# Designing a minibinder against the penicillinase repressor

The target is the penicillinase repressor from Bacillota.

Target sequence: MEPEINLTNADWRLMDIVWDHEPIESPELCHIAEQKLGWKRTTTYTVLKRLCEKGYLVSELSVVTSLIARREAGRKEGSQLVNRGFKGSLPAFIAAFLEGGDLSSSEAAQIEKLLQEYRER

Starting minibinder: SKAILKILIILQSLAQRRKDNYRRRNGISDDDDDDADDDDDNPQLNYNLKTLRFFRYLIELYASQ

Predicted starting complex, target first:
Amino acid sequence: MEPEINLTNADWRLMDIVWDHEPIESPELCHIAEQKLGWKRTTTYTVLKRLCEKGYLVSELSVVTSLIARREAGRKEGSQLVNRGFKGSLPAFIAAFLEGGDLSSSEAAQIEKLLQEYRER
Amino acid sequence: SKAILKILIILQSLAQRRKDNYRRRNGISDDDDDDADDDDDNPQLNYNLKTLRFFRYLIELYASQ
């Protein structure tokens, strides 16, 4: 059993900025977070501090870098999503996702056609 | 993998629409300074955000092959 990833949605938003700009100085991180997220400096430093405490970021001499790659964080969250709600069944997850609605008939037809093409390979 | 990538793009687009529609329908903003974690208190928004990230991850994975 691999370790769980523990990121709130706000954590993910700051991680995305760090992954796009690292290595980055914390005052510049605050500037970007204000521009992209509307966050005050105090909000950014609070989230930065807890991400450092959780072991996802490190800040040394005000330079921030990540301790987990974007791909690995995404892999872990996806695994948790499928495993916790759908017993590791990707088909069960996809079925439930599609049942949530808002898929257009055009999109449904496109998916059906693409699945046929895949099966016939 | 070309067919799978195209399907993932459609699914990611759906996830994005659901998140945006839910926020608009419920008057929820992305840039609230009062509590950065407000989205996590909303189970439906939390699910929408996780699914959006999941399909983005899968697209990135498949595009790199």

All structures and effects on binding here come from computation, not from experiment.

## Variant 1: A36E and R53Y

Binder A36, in the loop between the two helices, rests against the target's W39. Binder R53, in the second helix, hydrogen-bonds to target N9, packs against W12 and forms a salt bridge with E77.

Together, A36E and R53Y are predicted to weaken binding greatly, so the starting design remains the running best. E36 leaves W39 and only grazes the nearby surface. Y53 keeps W12 and hydrogen-bonds to target D16, but gives up N9 and E77. Either loss could contribute.

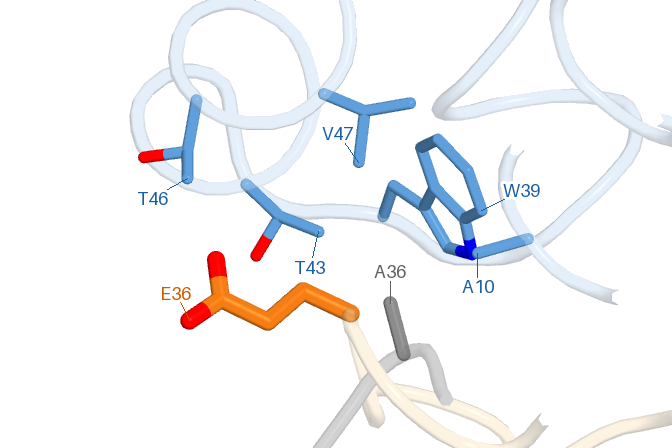
A36E, with the old side chain in gray, the new one in orange, and target A10, W39, T43, T46 and V47 in blue. These views use one predicted model apiece and draw its polar contacts as dashes; some don't hold up in repeat predictions, and the text doesn't count them.

## Variant 2: I10K and A36D

I10, in the binder's first helix, packs against target E107, Q110 and I111. It becomes lysine, while A36, beside target W39, becomes aspartate.

Predicted affinity decreases sharply, and both substitutions are dropped. The model cannot place this binder reliably, so its contacts are unknown. Putting charges at two nonpolar contact points is a plausible cause.

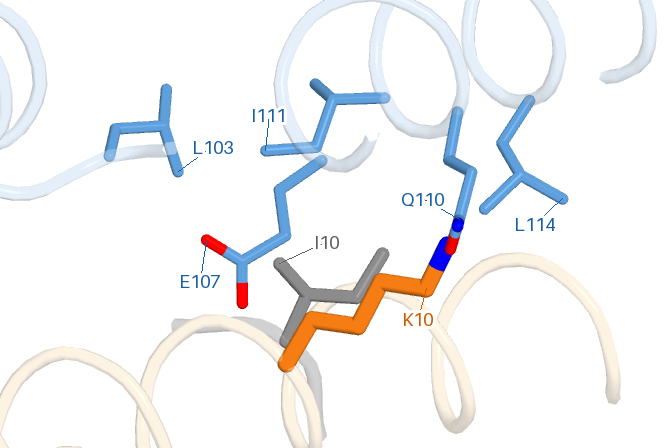
I10K laid onto the earlier design's pose, with target L103, E107, Q110, I111 and L114.

## Variant 3: L14N, D30I and F54Y

Binder L14 touches target F97, D102 and L103, and loop residue D30 has no lasting contact. Binder F54 sits in a hydrophobic patch formed by target G78, L81, V82, L90 and F93.

This variant is far less likely to bind, by the model, and is discarded. Again no dependable pose emerges. An amide at 14 and a hydroxyl at 54 may both be costly to bury, since polar groups need partners to replace the water they shed.

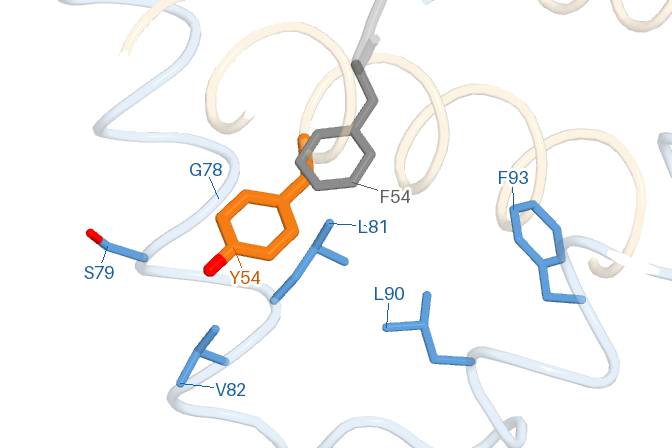
F54Y with target G78, S79, L81, V82, L90 and F93.

## Variant 4: L14V, D32G and A36P

Binder L14, against target F97, D102 and L103, shrinks to valine. In the loop, D32 has no steady partner and A36 touches target W39.

The combination is predicted to strengthen binding and becomes the running best. V14 keeps leucine's partners, G32 stays free, and P36 reaches target A10 and T43 as well as W39. Binder R18 gains a salt bridge, and N21 a hydrogen bond, to target D102. Proline may steady the loop while offering a nonpolar surface that the acids tried there lack, though no substitution can be credited alone.

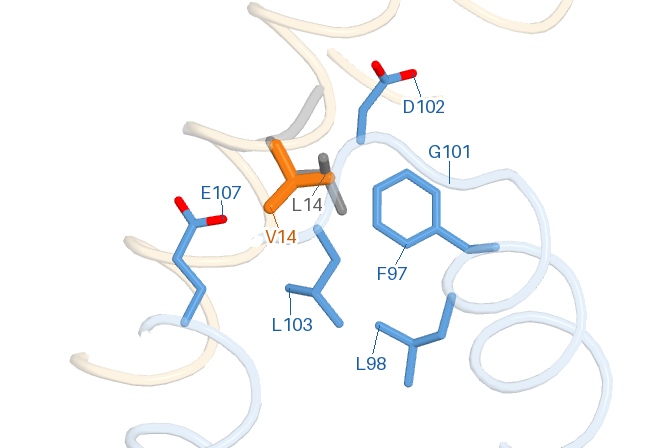
L14V with target F97, L98, G101, D102, L103 and E107.

## Variant 5: L49F and Y57H

Both positions lie in the binder's second helix. L49 touches target N9, and Y57 lies along target R71, G74 and R75.

The pair is expected to hurt binding and is not kept. Both new residues retain the old partners, and H57 even adds a hydrogen bond to the backbone of R75. Binder K50 loses its packing against target E77, but the contacts offer no clear explanation.

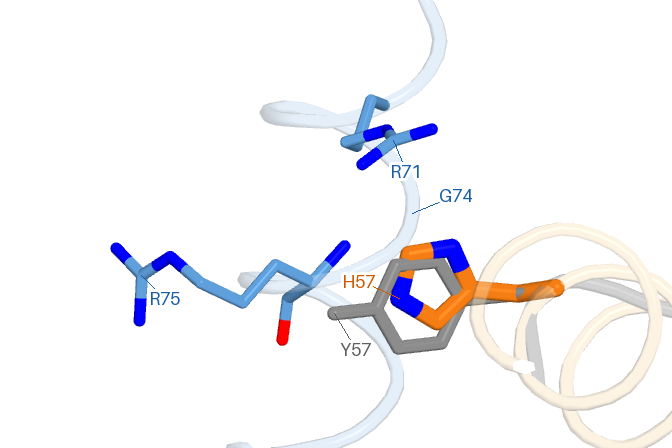
Y57H with target R71, G74 and R75.

## Variant 6: N21K, D37E and F54T

Binder N21 hydrogen-bonds to target D102. Binder D37 hydrogen-bonds to target T8 and pairs with R50, while F54 covers the patch around target L81 and F93.

These substitutions are predicted to impair binding, leaving variant 4 as the running best. K21 forms a salt bridge with D102, and E37 preserves the aspartate's interactions. T54, however, touches only G78. The likeliest cost is that small, polar threonine leaves the hydrophobic patch uncovered.

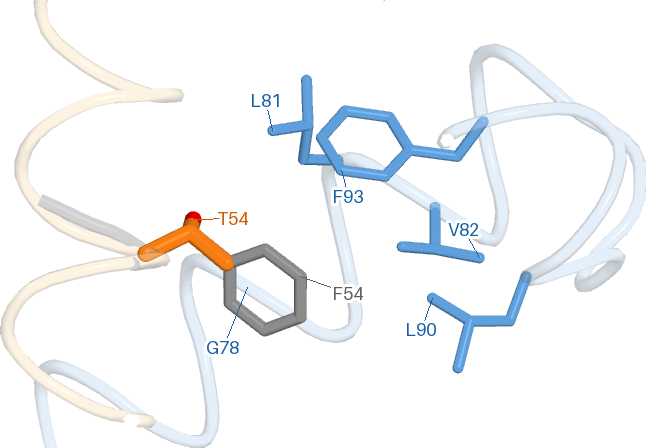
F54T with target G78, L81, V82, L90 and F93.

## Variant 7: S13K, F54L and L61I

Binder S13 only brushes target E107, and L61 only brushes target R71. F54, on the hydrophobic patch, becomes leucine.

Predicted affinity is about the same, and the running best stands. K13 finds no steady partner, while I61 packs against R71. L54 covers less than phenylalanine but holds target L81 and F93, which suggests that this position needs no aromatic ring.

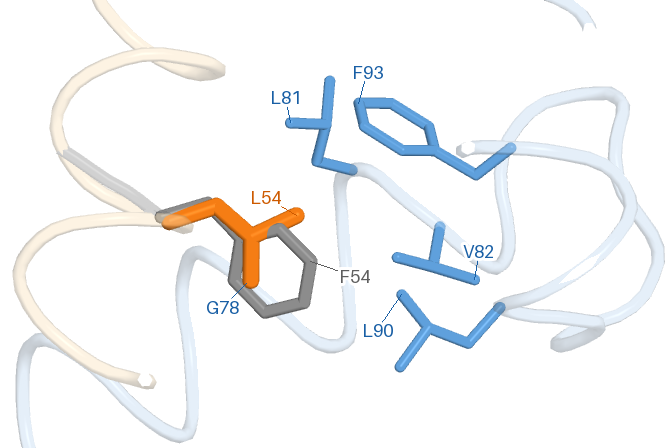
F54L with target G78, L81, V82, L90 and F93.

## Variant 8: D38A and F54L

Binder D38 lies in the acidic loop without a stable target contact. F54, against target G78, L81, V82, L90 and F93, again becomes leucine.

Predicted affinity increases, and this variant becomes the running best, carrying L14V, D32G and A36P with it. A38 remains free, and L54 packs against G78, L81 and F93. Binder L58 now reaches target L90, and binder L11 reaches I94. The smaller side chain may let the helices settle differently. Since F54L brought no net predicted gain in variant 7, removing a charge from the crowded acidic loop may also matter.

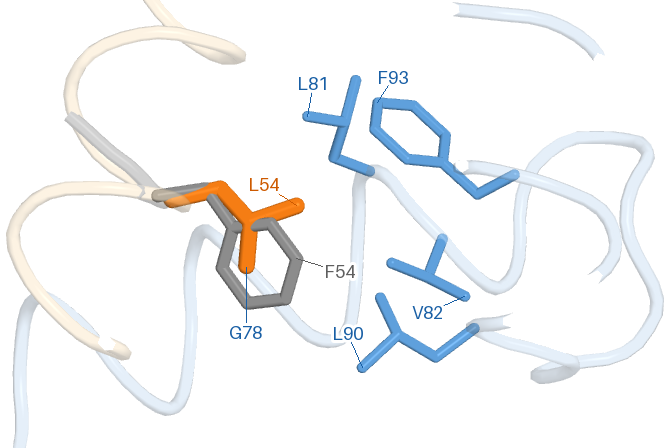
F54L against target G78, L81, V82, L90 and F93.

## Variant 9: A3P, Q12L and K50A

Binder A3 touches target L114, while Q12 has no regular partner. Binder K50 packs against target E77 and L81, close to the like charge of R84.

The variant is less likely to bind, by the model, and is set aside. P3 extends to target E117, Y118 and R121, L12 stays free, and A50 still touches E77 and L81. Elsewhere, binder L11 loses target I94 and binder D33 loses W39. These losses may outweigh the proline's added reach.

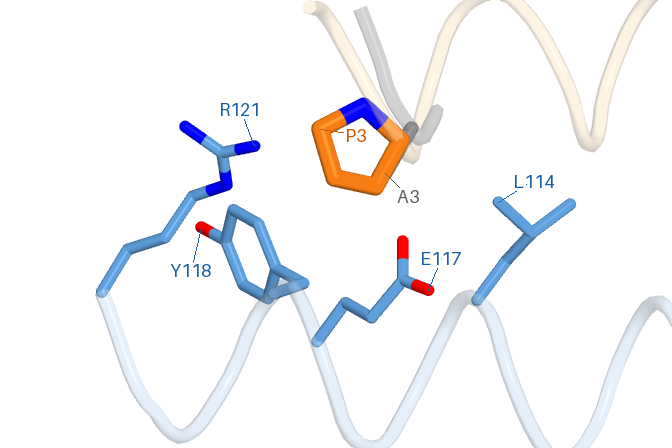
A3P with target L114, E117, Y118 and R121.

## Variant 10: D31A, K50A and E60D

Binder D31 has no steady contact, K50 lies against target E77 and L81, and E60 skims target R70 and R71.

This set is predicted to weaken binding and is not carried forward. A31 grazes target R13, A50 keeps only L81, and D60 forms a salt bridge with R71. Binder L11 again loses target I94, and binder D39 loses its salt bridge to R13. The new charge pair apparently does not compensate.

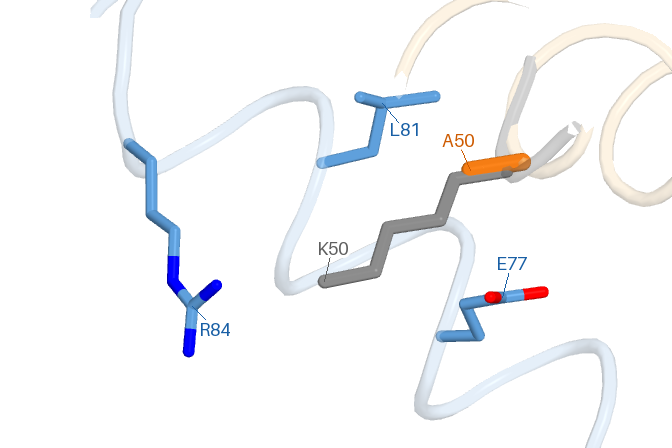
K50A with target E77, L81 and R84.

## Variant 11: I7F and L54W

Binder I7 fits against target I111, L114 and L115, and L54 against target G78, L81 and F93. Both become larger aromatic residues.

Predicted affinity decreases, so variant 8 remains the running best. F7 retains only I111. W54 adds V82 and L90, but binder L58 loses L90, L11 loses target I94 and V14 loses target D102. The extra bulk at either position may hold neighboring side chains away from the target.

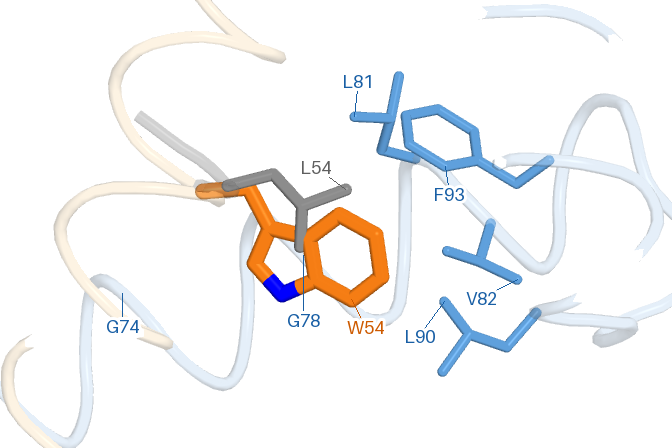
L54W with target G74, G78, L81, V82, L90 and F93.

## Variant 12: A3P and S13K

In the binder's first helix, A3 touches target L114 and S13 makes glancing contact with target E107.

Binding is predicted to be essentially unchanged, and neither substitution is adopted. P3 adds target Y118, while K13 has no lasting partner. Proline is probably tolerated because the first turn of a helix does not need the backbone NH that it lacks.

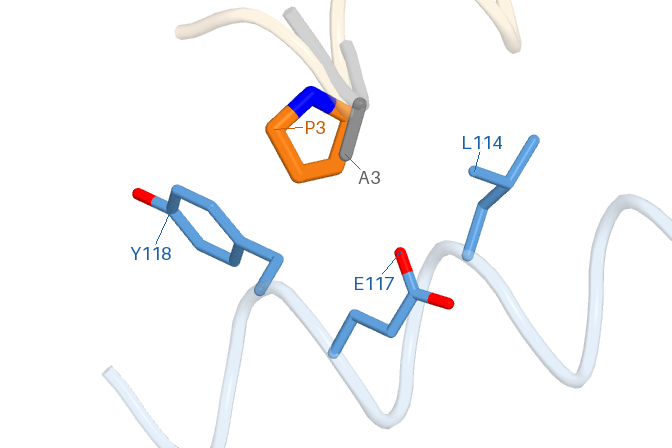
A3P with target L114, E117 and Y118.

## Variant 13: K2I, D31A and E60D

Binder K2 and D31 have no stable partners, and E60 lies at the fringe of target R70 and R71.

The model expects little difference in binding, and the running best holds. I2 stays free, A31 grazes target R13, and D60 pairs with R71. Variant 10 shares D31A and E60D, so the comparison points toward K50A as part of that predicted loss, although K2I also differs.

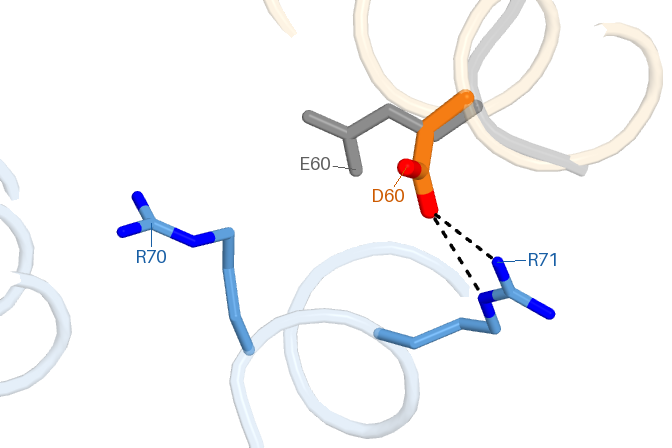
E60D with target R70 and R71.

## Variant 14: A3P, D31A and K50A

Binder A3 touches target L114, D31 is unpartnered, and K50 packs against target E77 and L81.

Together these substitutions are expected to hurt binding, and they are dropped. P3 adds target Y118, A31 makes a backbone hydrogen bond to target R13, and A50 keeps only L81. Binder L11, L54 and L58 lose target I94, G78 and L90, respectively. Looser hydrophobic packing may explain the result.

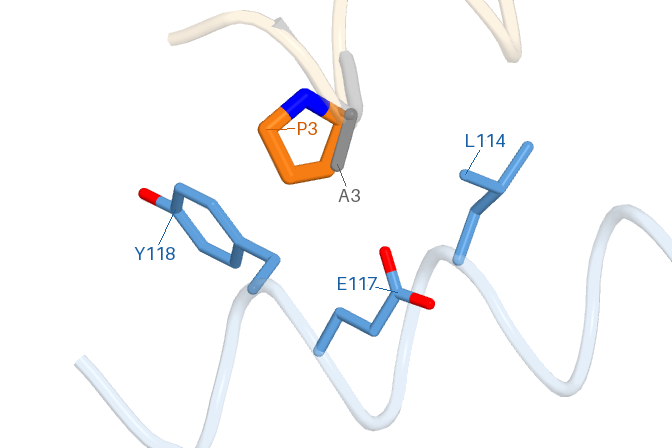
A3P beside target L114, E117 and Y118.

## Variant 15: N42D and E60D

Binder N42 sits in the loop with no steady contact, and E60 lightly touches target R70 and R71.

Predicted affinity holds roughly level, so the running best is unchanged. D42 remains unpartnered, and D60 again forms a salt bridge with R71. Such a pair at the edge of an interface may add little, because water already accommodates both charges well.

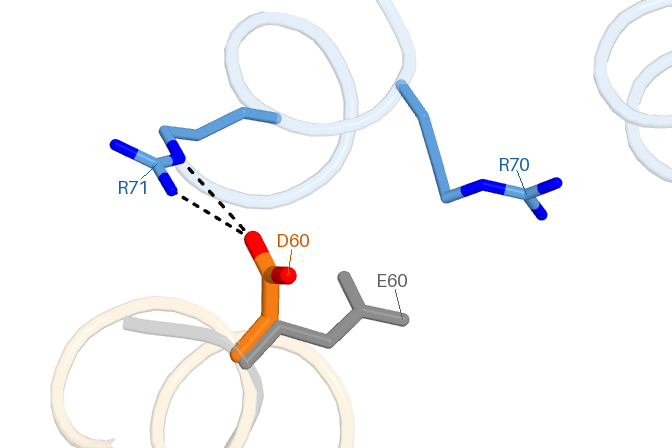
E60D beside target R70 and R71.

## Variant 16: A3P, D41K and K50A

Binder A3 contacts target L114, and K50 contacts target E77 and L81. Loop residue D41, which has no regular partner, reverses its charge.

The variant is about as likely to bind, by the model, and is not adopted. P3 adds target Y118, K41 stays free, and A50 keeps L81. K50A therefore does not always bring a predicted loss. Unlike the other variants containing it, this one preserves binder L11 against target I94. D41K may compensate by making the loop less acidic, but its contacts cannot show this.

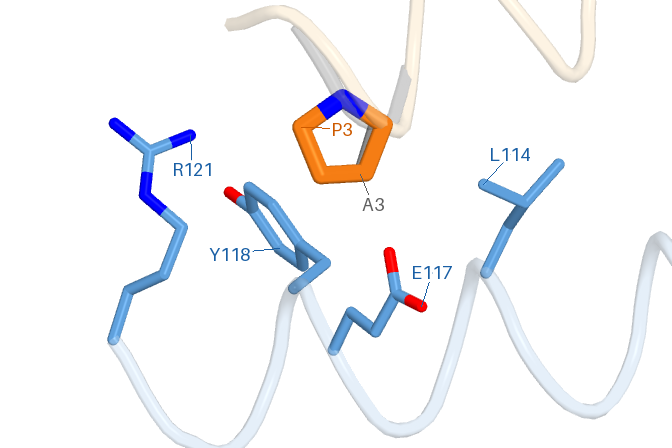
A3P near target L114, E117, Y118 and R121.

## Variant 17: F55Y and L58E

In the binder's second helix, F55 packs against target I94 and F97, and L58 against target L90.

The pair is predicted to impair binding severely and is discarded. The binder shifts position, with Y55 moving to target F86, L90 and F93 and hydrogen-bonding to the backbone of G88 and L90. E58 has no steady contact, and binder R18 and N21 lose their salt bridge and hydrogen bond to target D102. Added polarity on this hydrophobic face probably disfavors the earlier pose.

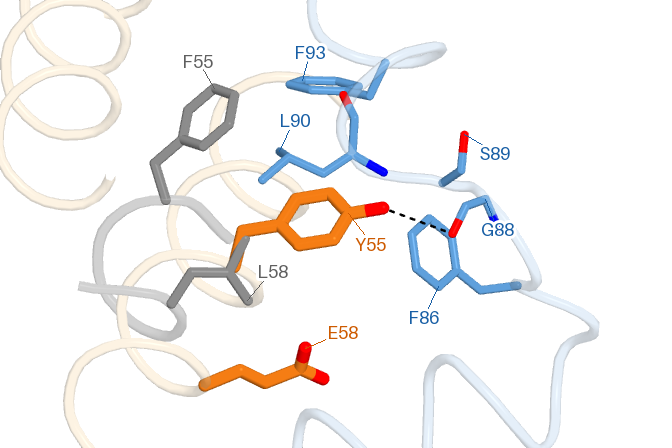
F55Y and L58E, with the old binder laid onto the new pose, near target F86, G88, S89, L90 and F93.

## Variant 18: I7V and Y57H

Binder I7 packs against target I111, L114 and L115, while Y57 lies along target R71, G74 and R75.

Predicted affinity decreases steeply, and the running best stays. The pose moves here too. V7 loses L115, and H57 leaves the arginines for target W12 and E77 while keeping G74. Binder I4 also loses target Y118. Trimming a side chain on each helix may loosen both, and histidine at 57 has now appeared in two predicted losses, though never alone.

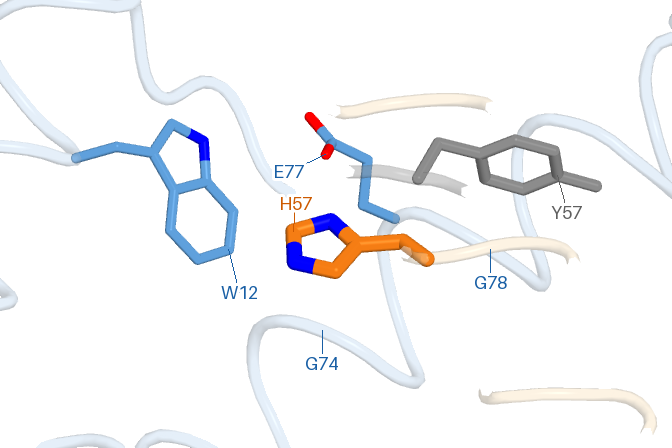
Y57H, with the old binder laid onto the new pose, near target W12, G74, E77 and G78.

## Variant 19: R18D and D40Y

Binder R18 hydrogen-bonds to the backbone of target F97 and G101, packs against F97, G100 and D102, and forms a salt bridge with D102. Binder D40 touches target T8 and hydrogen-bonds to the backbone and side chain of N9.

These substitutions are predicted to weaken binding greatly and are not kept. D18 puts a negative charge beside D102, Y40 retains only its packing against T8, and binder V14 loses target D102 and L103. Charge repulsion and the lost hydrogen bonds probably both contribute.

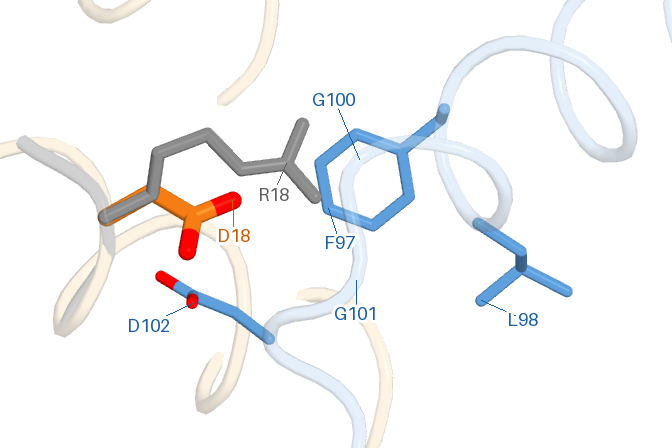
R18D with target F97, L98, G100, G101 and D102.

## The final design

Variant 8 is the best overall, differing from the start by L14V, D32G, A36P, D38A and F54L. It is predicted to bind more strongly than the starting design, and its interface is modelled with confidence.

Final sequence: SKAILKILIILQSVAQRRKDNYRRRNGISDDGDDDPDADDDNPQLNYNLKTLRLFRYLIELYASQ

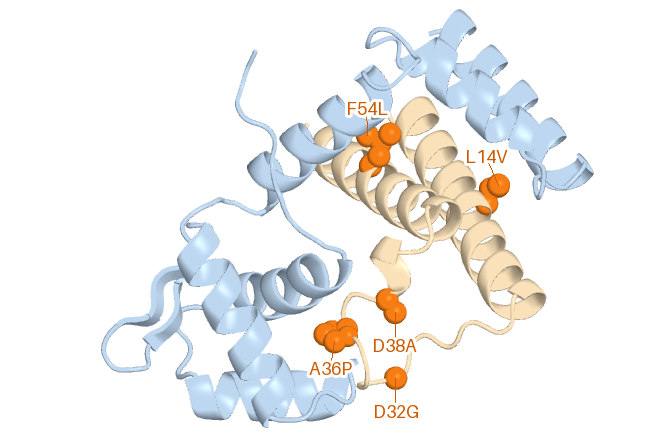
The final complex, with the target in pale blue, the binder in pale orange, and side chains that differ from the start as orange spheres.

## What this target wants from a binder

The predictions favor well-fitted nonpolar side chains on both binder helices. On the first, I7 and I10 cover the region around target I111, while L11 and V14 meet target F97. On the second, L54, F55 and L58 cover target L81, L90, F93, I94 and F97, and Y57 lies along target R71 and R75. Leucine or phenylalanine suits position 54, whereas variants with threonine, tyrosine or tryptophan there have lower predicted affinity.

Around this core, the predictions favor keeping binder R17 and R18 by target E107 and D102, and binder R53 by target E77. In the loop, they favor D37 by target T8 and R50, D40 by target N9, and a compact nonpolar residue such as P36 against target W39.

Since the substitutions came in groups, the cautions are tentative. The predictions argue against charges at binder positions 10, 36 and 58, added polarity at 14, 54 and 55, resizing I7, histidine at 57, and an acid facing target D102. Extra contacts at peripheral binder positions 3 and 60 bring no evident predicted gain, so preserving the core and its polar partners comes first.